Fitting a nanobody to ribosomal protein uL23

A surface that mixes greasy side chains with acidic ones poses a double problem: a binder must cover the nonpolar groups while replacing the water it strips from carboxylates and exposed backbone. The site studied here, on large ribosomal subunit protein uL23 from Roseiflexus castenholzii, was such a surface, and the binder was a nanobody. Every structure and every effect on binding described below was predicted by computation, not measured.

Target sequence: MNAHQIIIRPLITEKNTNLMRFNKYSFEVDRNATKQQIKRAIEEIFSVRVTAVHTMNVRGKLRRRGRQYGYTPDWKKAIVTLAEGDRIDLFEGA

Starting nanobody: QVQLVESGGGLVQAGGSLRLSCAASGFTFGVYYSHWYRQAPGKEREWVAAINTGRGSTHYADSVKGRFTISRDNAKNTVYLQMNSLKPEDTAVYYCNVFYFTPSGEKYDYWGQGTQVTVSA

A model of the two together, with the target as the first chain:
């Protein structure tokens, strides 16, 4: 499983955006990825040094799809802490 | 459409130098992550170096630290890999990659066709 497959998307919420002030970045990651794999993936992709990785399983939510309801799948969240002075630029300002 | 064109590969004696270029076109984002990967015959593709084209921060595989330098020229939308003190084990096809997320969080991952680097003993 390569680095580009491990990192699925950034999590852009008010809470996760606030963590960036503490050099912590949140991502959805492959459910089978280990902390070591996540660390290497972030360092490789974003040109940064990772000092800590915290992972958690997030339960799927009930949502409406057309006229029906269903649960979204469970997924894995990772919060990575970067070395002082390192930053991830997720996108050019929207 | 996004296009990546690698150039600068060739044959070089051990201890020599080459400069690879990756010219990108077809997208309007000002900041993206660009990478060099390489693949030797019979081996898996190996990450070599990365750069953030906005702030210029760089990261290198241990096998190339001190010998290779990744850089960019944003006016030309081009990323370079300066390879010094080349060794026969650096022989590979070198691939350029561009990676970014949109503001909506969509992932984009583009690859060039590759350029051959051959280092003779």
């Amino acid at each position: 499983m390569n680095a580009h497959q491990i990192i699925i998307r950034p999590l852009i919420t008010e809470k996760n955006t606030n963590l960036m002030r503490f050099n912590k970045y949140s991502f959805e990651v492959d459910r089978n990825a280990t902390k070591q794999q996540i660390k290497r993936a972030i360092e490789e992709i974003f040109s940064v040094r990772v000092t800590a990785v915290h992972t958690m399983n997030v339960r799927g939510k009930l949502r409406r799809r057309g006229r029906q309801y269903g649960y979204t799948p469970d997924w894995k969240k990772a919060i990575v802490t970067l070395a002082e002075g390192d930053r991830i630029d997720l996108f050019e300002g929207a | 459409q996004v296009q990546l064109v690698e150039s600068g590969g060739g044959l070089v004696q051990a201890g020599g130098s080459l400069r690879l270029s990756c010219a990108a076109s077809g997208f309007t984002f000002g900041v993206y992550y660009s990478h060099w990967y390489r693949q030797a015959p019979g081996k898996e593709r190996e990450w070599v170096a990365a750069i953030n084209t906005g702030r210029g921060s760089t990261h290198y595989a241990d096998s190339v630290k001190g010998r290779f330098t990744i850089s960019r020229d944003n006016a030309k939308n081009t990323v370079y890999l300066q390879m010094n003190s080349l060794k026969p084990e650096d022989t590979a096809v070198y691939y350029c990659n561009v990676f970014y997320f949109t503001p909506s969080g969509e992932k984009y991952d583009y690859w060039g066709q590759g350029t051959q680097v051959t280092v003779s003993a």

Residues are numbered sequentially along each chain, without an antibody numbering scheme. The site comprised helical residues (H4 and E43 to F46), a strand (I8 to P10), and loops including S47 to R49 and the C-terminal stretch from R87 to A94. All mutations were in the nanobody, and each variant was built on and compared with the best design so far, called the template.

1. F99G/F101N was predicted to diminish binding greatly. In the template, these CDR3 phenylalanines covered a largely nonpolar patch, F99 resting on target H4, I45 and F46, and F101 on target I8, R9, P10 and F46. Glycine has no side chain and asparagine is small and polar, so the patch probably lost its cover. The variant could not be placed reliably on the target.

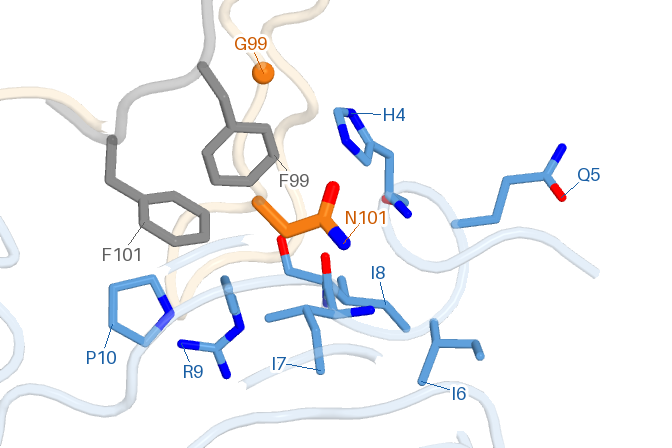
F99G/F101N laid onto the template's pose near target H4 and I7 to P10, with old side chains gray, new ones orange and target residues blue. In every panel, a dashed line is a polar contact in that particular model; the text counts only contacts that most of the models share.

2. With R55N/F101W, predicted affinity was much lower. R55 in CDR2 had lain against target R87 and formed a salt bridge with target D89, which neutral asparagine cannot do. Tryptophan kept position 101 aromatic but may have been too bulky. No dependable pose emerged, and either mutation could have been responsible.

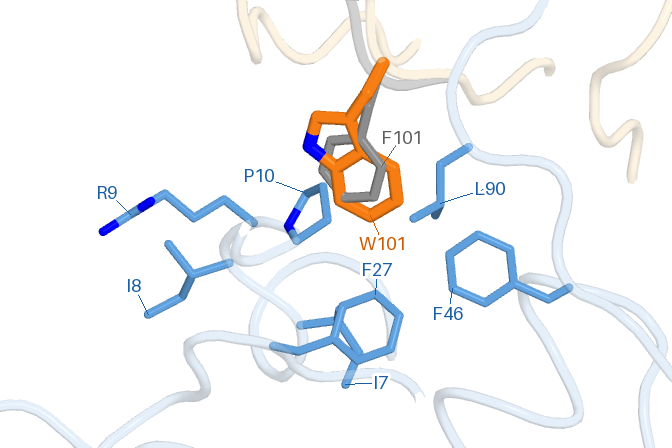
F101W beside target I8, R9, P10 and F46.

3. H35F/N52R also gave a far lower predicted affinity. H35 in CDR1 had hydrogen-bonded to the backbone of target E44 and I45, while N52 in CDR2 bonded to target D89. Phenylalanine cannot hydrogen-bond to that backbone, and arginine, although suited in charge to aspartate, may have been too long. The binding geometry was left uncertain.

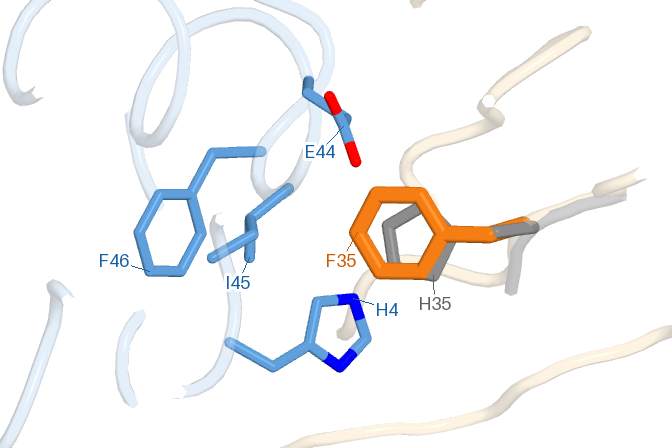
H35F laid onto the template's pose near target E44, I45 and F46.

4. H35V/N97H was predicted to diminish binding sharply. Valine, like phenylalanine, removed the ring nitrogens with which H35 engaged the target backbone. N97 in CDR3 had only grazed target H4, and histidine added bulk there. With no trustworthy pose to inspect, the loss of polar bonding at position 35 remained a plausible but unproven cause.

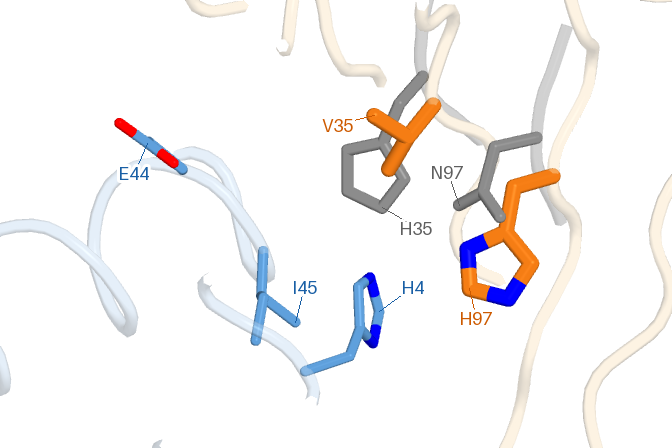
H35V/N97H near target H4, E44 and I45.

5. For N52S/D109N, predicted affinity was lower. The shorter serine no longer bonded to target D89 and merely brushed target F46 and S47. In CDR3, N109 still lay against target H4 but lacked the hydrogen bond that aspartate had made. The backbone of binder G30 also lost its bond to target E92. Even conservative polar replacements apparently fell short in reach or bonding pattern.

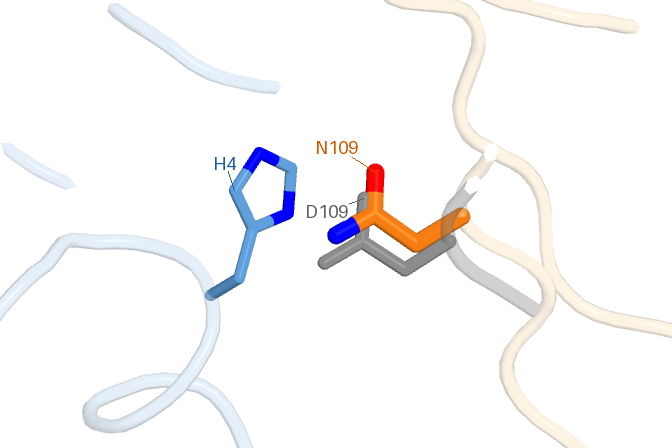
D109N beside target H4.

6. Y33N/S57L was predicted to cause a large drop in binding. Y33 in CDR1 had done two jobs, resting on target F46 and hydrogen-bonding to the backbone of target D89. Asparagine probably had neither the surface nor the length for this. Leucine meanwhile put a greasy group in CDR2, where S57 had been close to polar target S47. The complex could not be modelled with confidence.

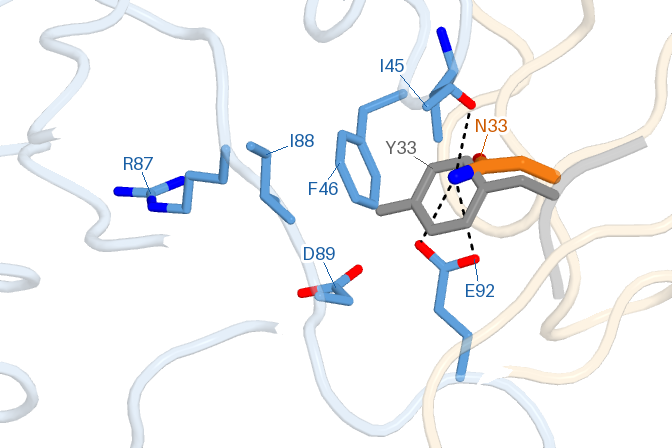
Y33N near target F46, I88 and D89.

7. I51L/N52D lowered predicted affinity. Position 51 stayed in marginal contact with target S47, but D52 set a negative charge beside target D89, where asparagine had offered a hydrogen bond. Binder R55 gave up its salt bridge to D89 and turned to target D86 and the S47 backbone. Repulsion between the carboxylates was the likeliest explanation.

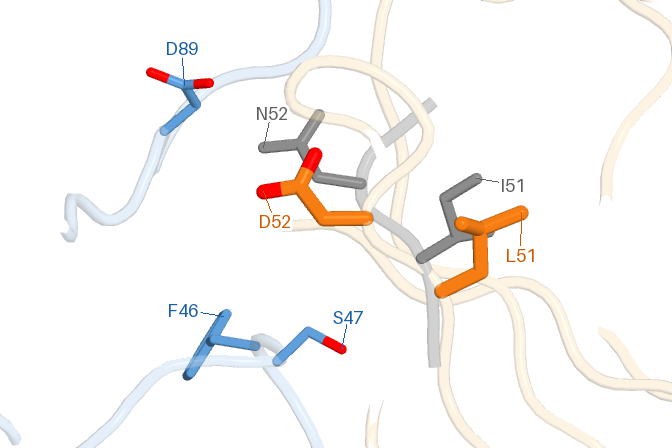
I51L/N52D near target F46, S47 and D89.

8. Predicted affinity fell steeply with H35F/T58Q. T58 in CDR2 had made only slight contact with target S47, whereas phenylalanine again removed the bonds from H35 to the target's E44 and I45 backbone. No reliable pose was found. Every variant replacing H35 had fared this way, which implicated the histidine, although it was never mutated alone.

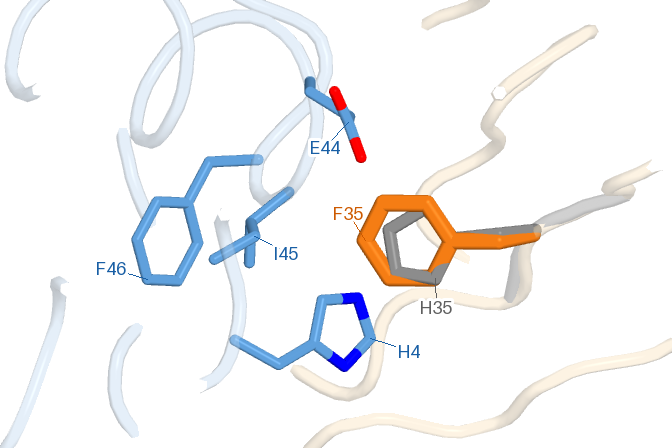
H35F laid onto the template's pose beside target H4, E44, I45 and F46.

9. R55K/K107H was predicted to diminish binding severely. Lysine kept the charge at position 55 but lacked the flat guanidinium group that had lain by target R87 and paired with target D89. In CDR3, K107 had bonded to the backbone of target H4 and I7, which the shorter histidine might not reach. The pose was too uncertain to show which loss mattered.

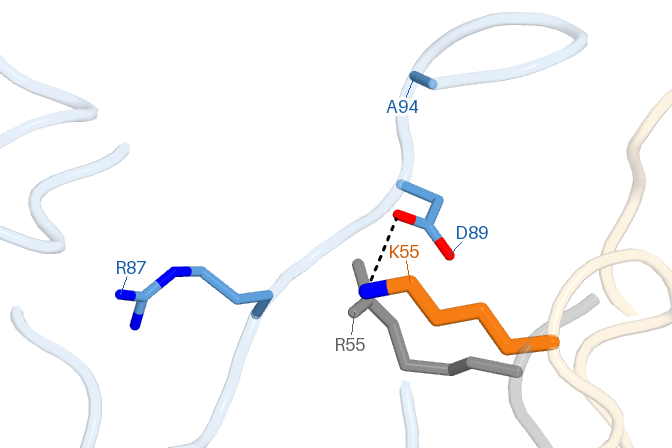
R55K near target R87 and D89.

10. V31N/G105A left predicted affinity essentially unchanged. N31 in CDR1, like valine, only skirted the target's C-terminal stretch, while the new methyl of A105 in CDR3 settled against target P10. Binder Y32 gained a hydrogen bond to target E92 and binder F101 reached target F91, but the G30 bond to E92 disappeared. These exchanges seemed to balance, and the template was retained.

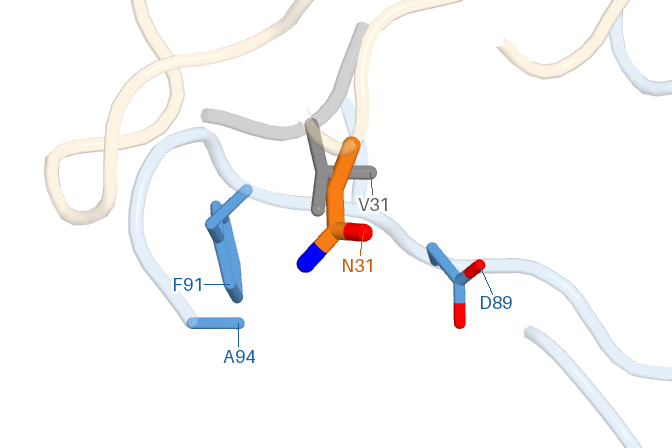
V31N near target D89, F91 and A94.

11. S57N/P103S was predicted to boost binding and became the template. The longer N57 hydrogen-bonded to the backbone of target S47, which serine had scarcely contacted. In CDR3, S103 gave up proline's contact with target F91, but binder Y100 now lay against that ring and binder F101 formed a backbone-to-backbone bond with F91. Removing proline may have let the loop adjust, though the mutations were not tested separately. The G30 bond to target E92 and the packing of framework Y37 on target E44 were lost.

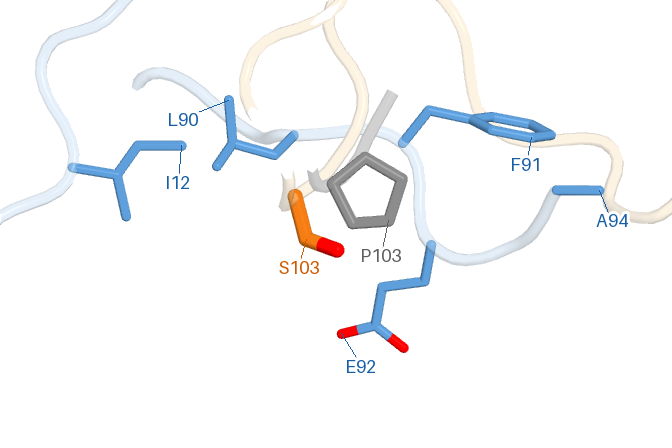
P103S near target I12, L90, F91 and E92.

12. H59R/T102D made no appreciable difference to predicted affinity. H59 in CDR2 had rested on target E43 and S47; arginine added a salt bridge to E43, a bond to its backbone and contact with target V48. D102 in CDR3 remained peripheral, like threonine. However, binder Y100 shifted from target F91 to E92 and G93, and the F101 backbone bond to F91 vanished, perhaps cancelling the gain. Neither mutation was kept.

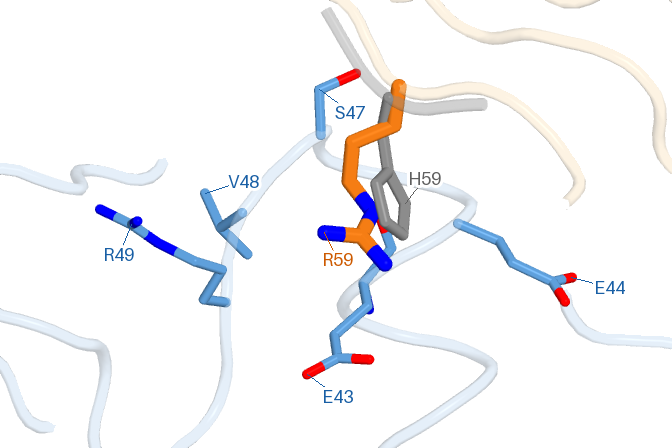
H59R near target E43, S47 and V48.

13. With A50S/H59R, predicted affinity was higher, and both mutations entered the template. R59 again formed a salt bridge with target E43 and extended to target V48. In CDR2, where A50 had hardly met the target, the S50 hydroxyl bonded to the backbone of target E44, and its own backbone bonded to target S47. Both residues plausibly suited this acidic helix end and its exposed backbone, but their shares of the gain were unresolved.

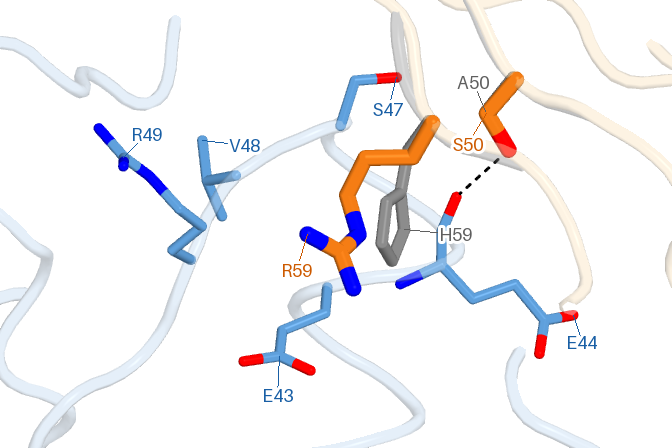
A50S/H59R near target E43, E44, S47 and V48.

14. Y33W/R59S was predicted to diminish binding markedly. W33 lay against target I45, F46 and I88 and bonded to the F46 backbone, abandoning tyrosine's contacts with target D89 and F91. S59 bonded to target S47 but could not replace the salt bridge to target E43. Binder S50 and I51 also lost their backbone bonds to S47, and binder N52 its bond to D89, suggesting a wider disturbance of CDR2.

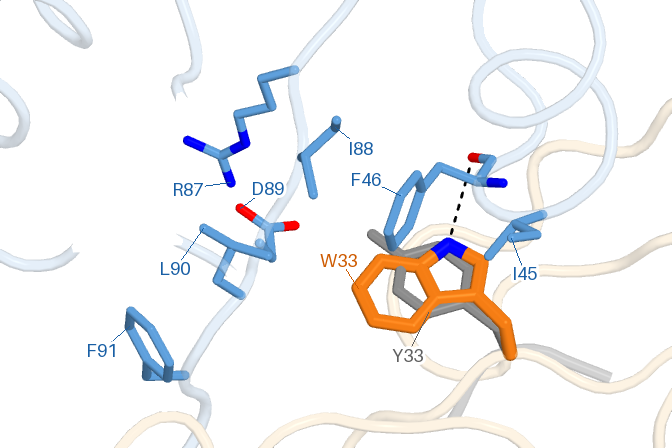
Y33W near target I45, F46, I88 and D89.

15. Predicted affinity stayed about level with T102D/G105A, which was not adopted. D102 stayed at the fringe of target L90 and F91, and A105 again met target P10. As in variant 12, binder Y100 and F101 lost their hold on target F91, which may have offset any benefit from the added methyl.

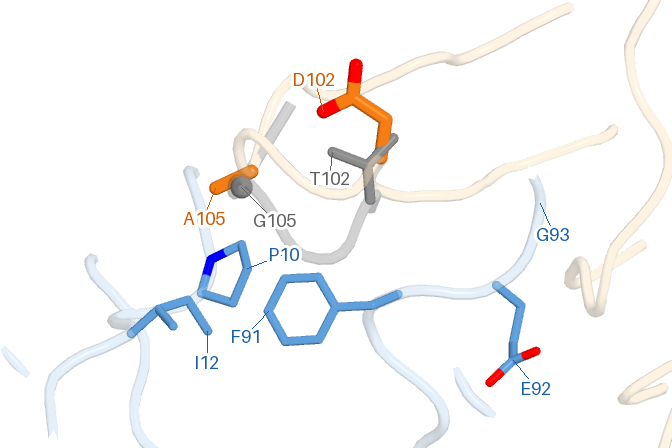
T102D/G105A near target P10, I12 and F91.

16. F29S/Y108F had no clear effect on predicted binding, and the template stood. F29 in CDR1 had only skimmed target E92 and G93, while S29 made a backbone-to-backbone bond with target A94. Position 108 in CDR3 had no persistent target contact with either ring. In this template, both positions appeared tolerant.

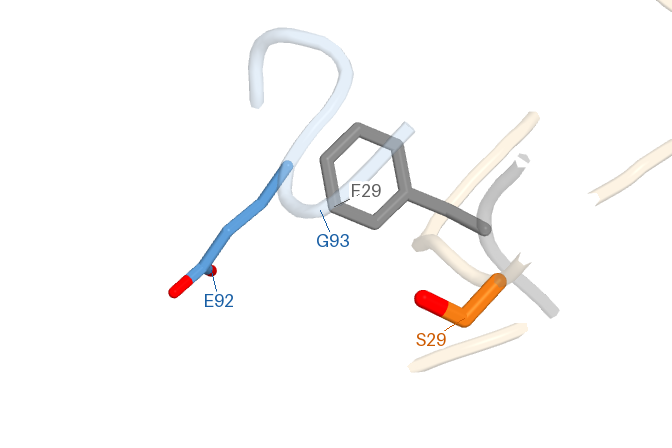
F29S near target E92 and G93.

17. Y100V/F101Y was predicted to diminish binding. V100 preserved contact with target F91, which binder F29 now also reached. Y101 gained a hydrogen bond to the backbone of target I8 but lost phenylalanine's packing against target I7 and I8. Binder Y37 let go of target H4, and binder K107 of the target I7 backbone. The added hydroxyl may have unsettled this region, outweighing new bonds from binder T28 and S103 to the target's tail.

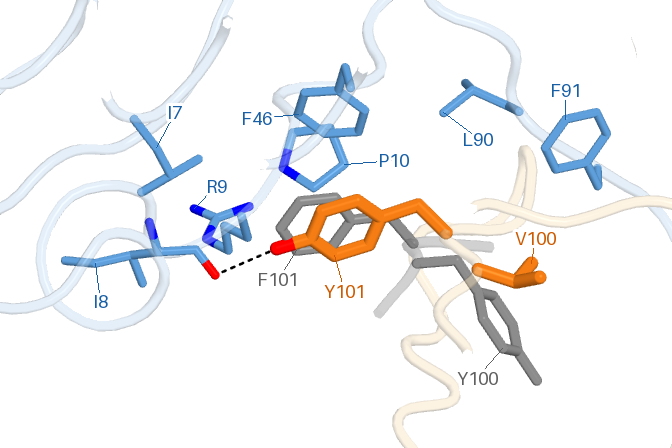
Y100V/F101Y near target I7 to P10, F46 and F91.

18. Y100V/T102D was predicted to boost binding and was carried forward. V100 stayed against target F91, and D102 remained marginal. Binder F29 again joined in covering F91, suggesting that the smaller valine made room for it. Since Y100V accompanied both outcomes, F101Y was the likelier liability in variant 17. The contacts did not explain any contribution from D102.

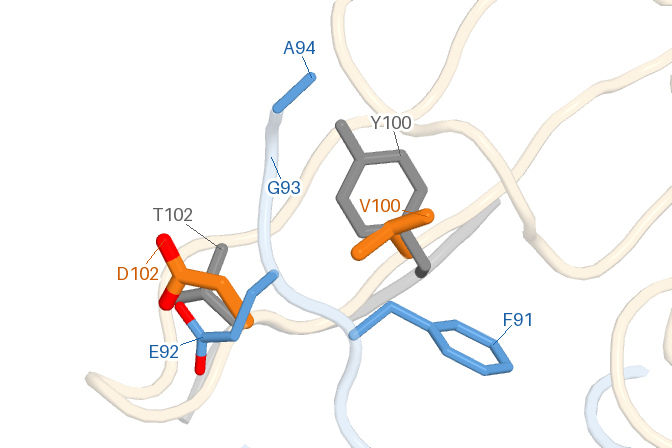
Y100V/T102D near target F91, E92, G93 and A94.

Variant 18 was the best design overall. It carried A50S/S57N/H59R/Y100V/T102D/P103S, had a confidently modelled interface, and was predicted to bind far better than the starting nanobody.

Final nanobody: QVQLVESGGGLVQAGGSLRLSCAASGFTFGVYYSHWYRQAPGKEREWVASINTGRGNTRYADSVKGRFTISRDNAKNTVYLQMNSLKPEDTAVYYCNVFVFDSSGEKYDYWGQGTQVTVSA

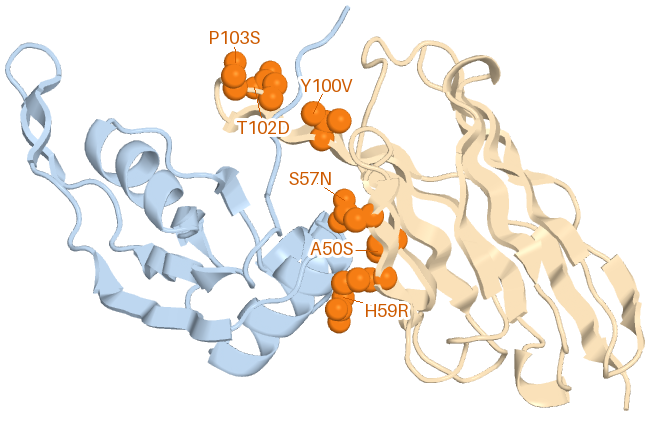
The final complex, with the target pale blue, the binder pale orange and side chains that differ from the start as orange spheres.

For this target, the predictions favored a nonpolar center surrounded by well-placed polar groups. Binder F99 and F101 covered the patch formed by target I45, F46 and I7 to P10, while binder Y33 joined target F46 to the D89 backbone. Target F91 was best enclosed by binder F29, V31, Y33 and a compact V100. Around the target's E43 to S47, the favored binder residues were hydrogen-bond donors: H35, S50 and N57 for the backbone, Y37 for E44, and R59 to pair with E43. Target D89 was best served by neutral N52 and cationic R55, and the region of target H4 by binder K107 and D109.

Because mutations came in pairs, the cautions were inferences. The predictions disfavored stripping the central aromatic rings, replacing binder Y33 or F101 even with other aromatics, putting a nonpolar residue at position 35, shortening the long cationic side chains, and setting an acid beside target D89.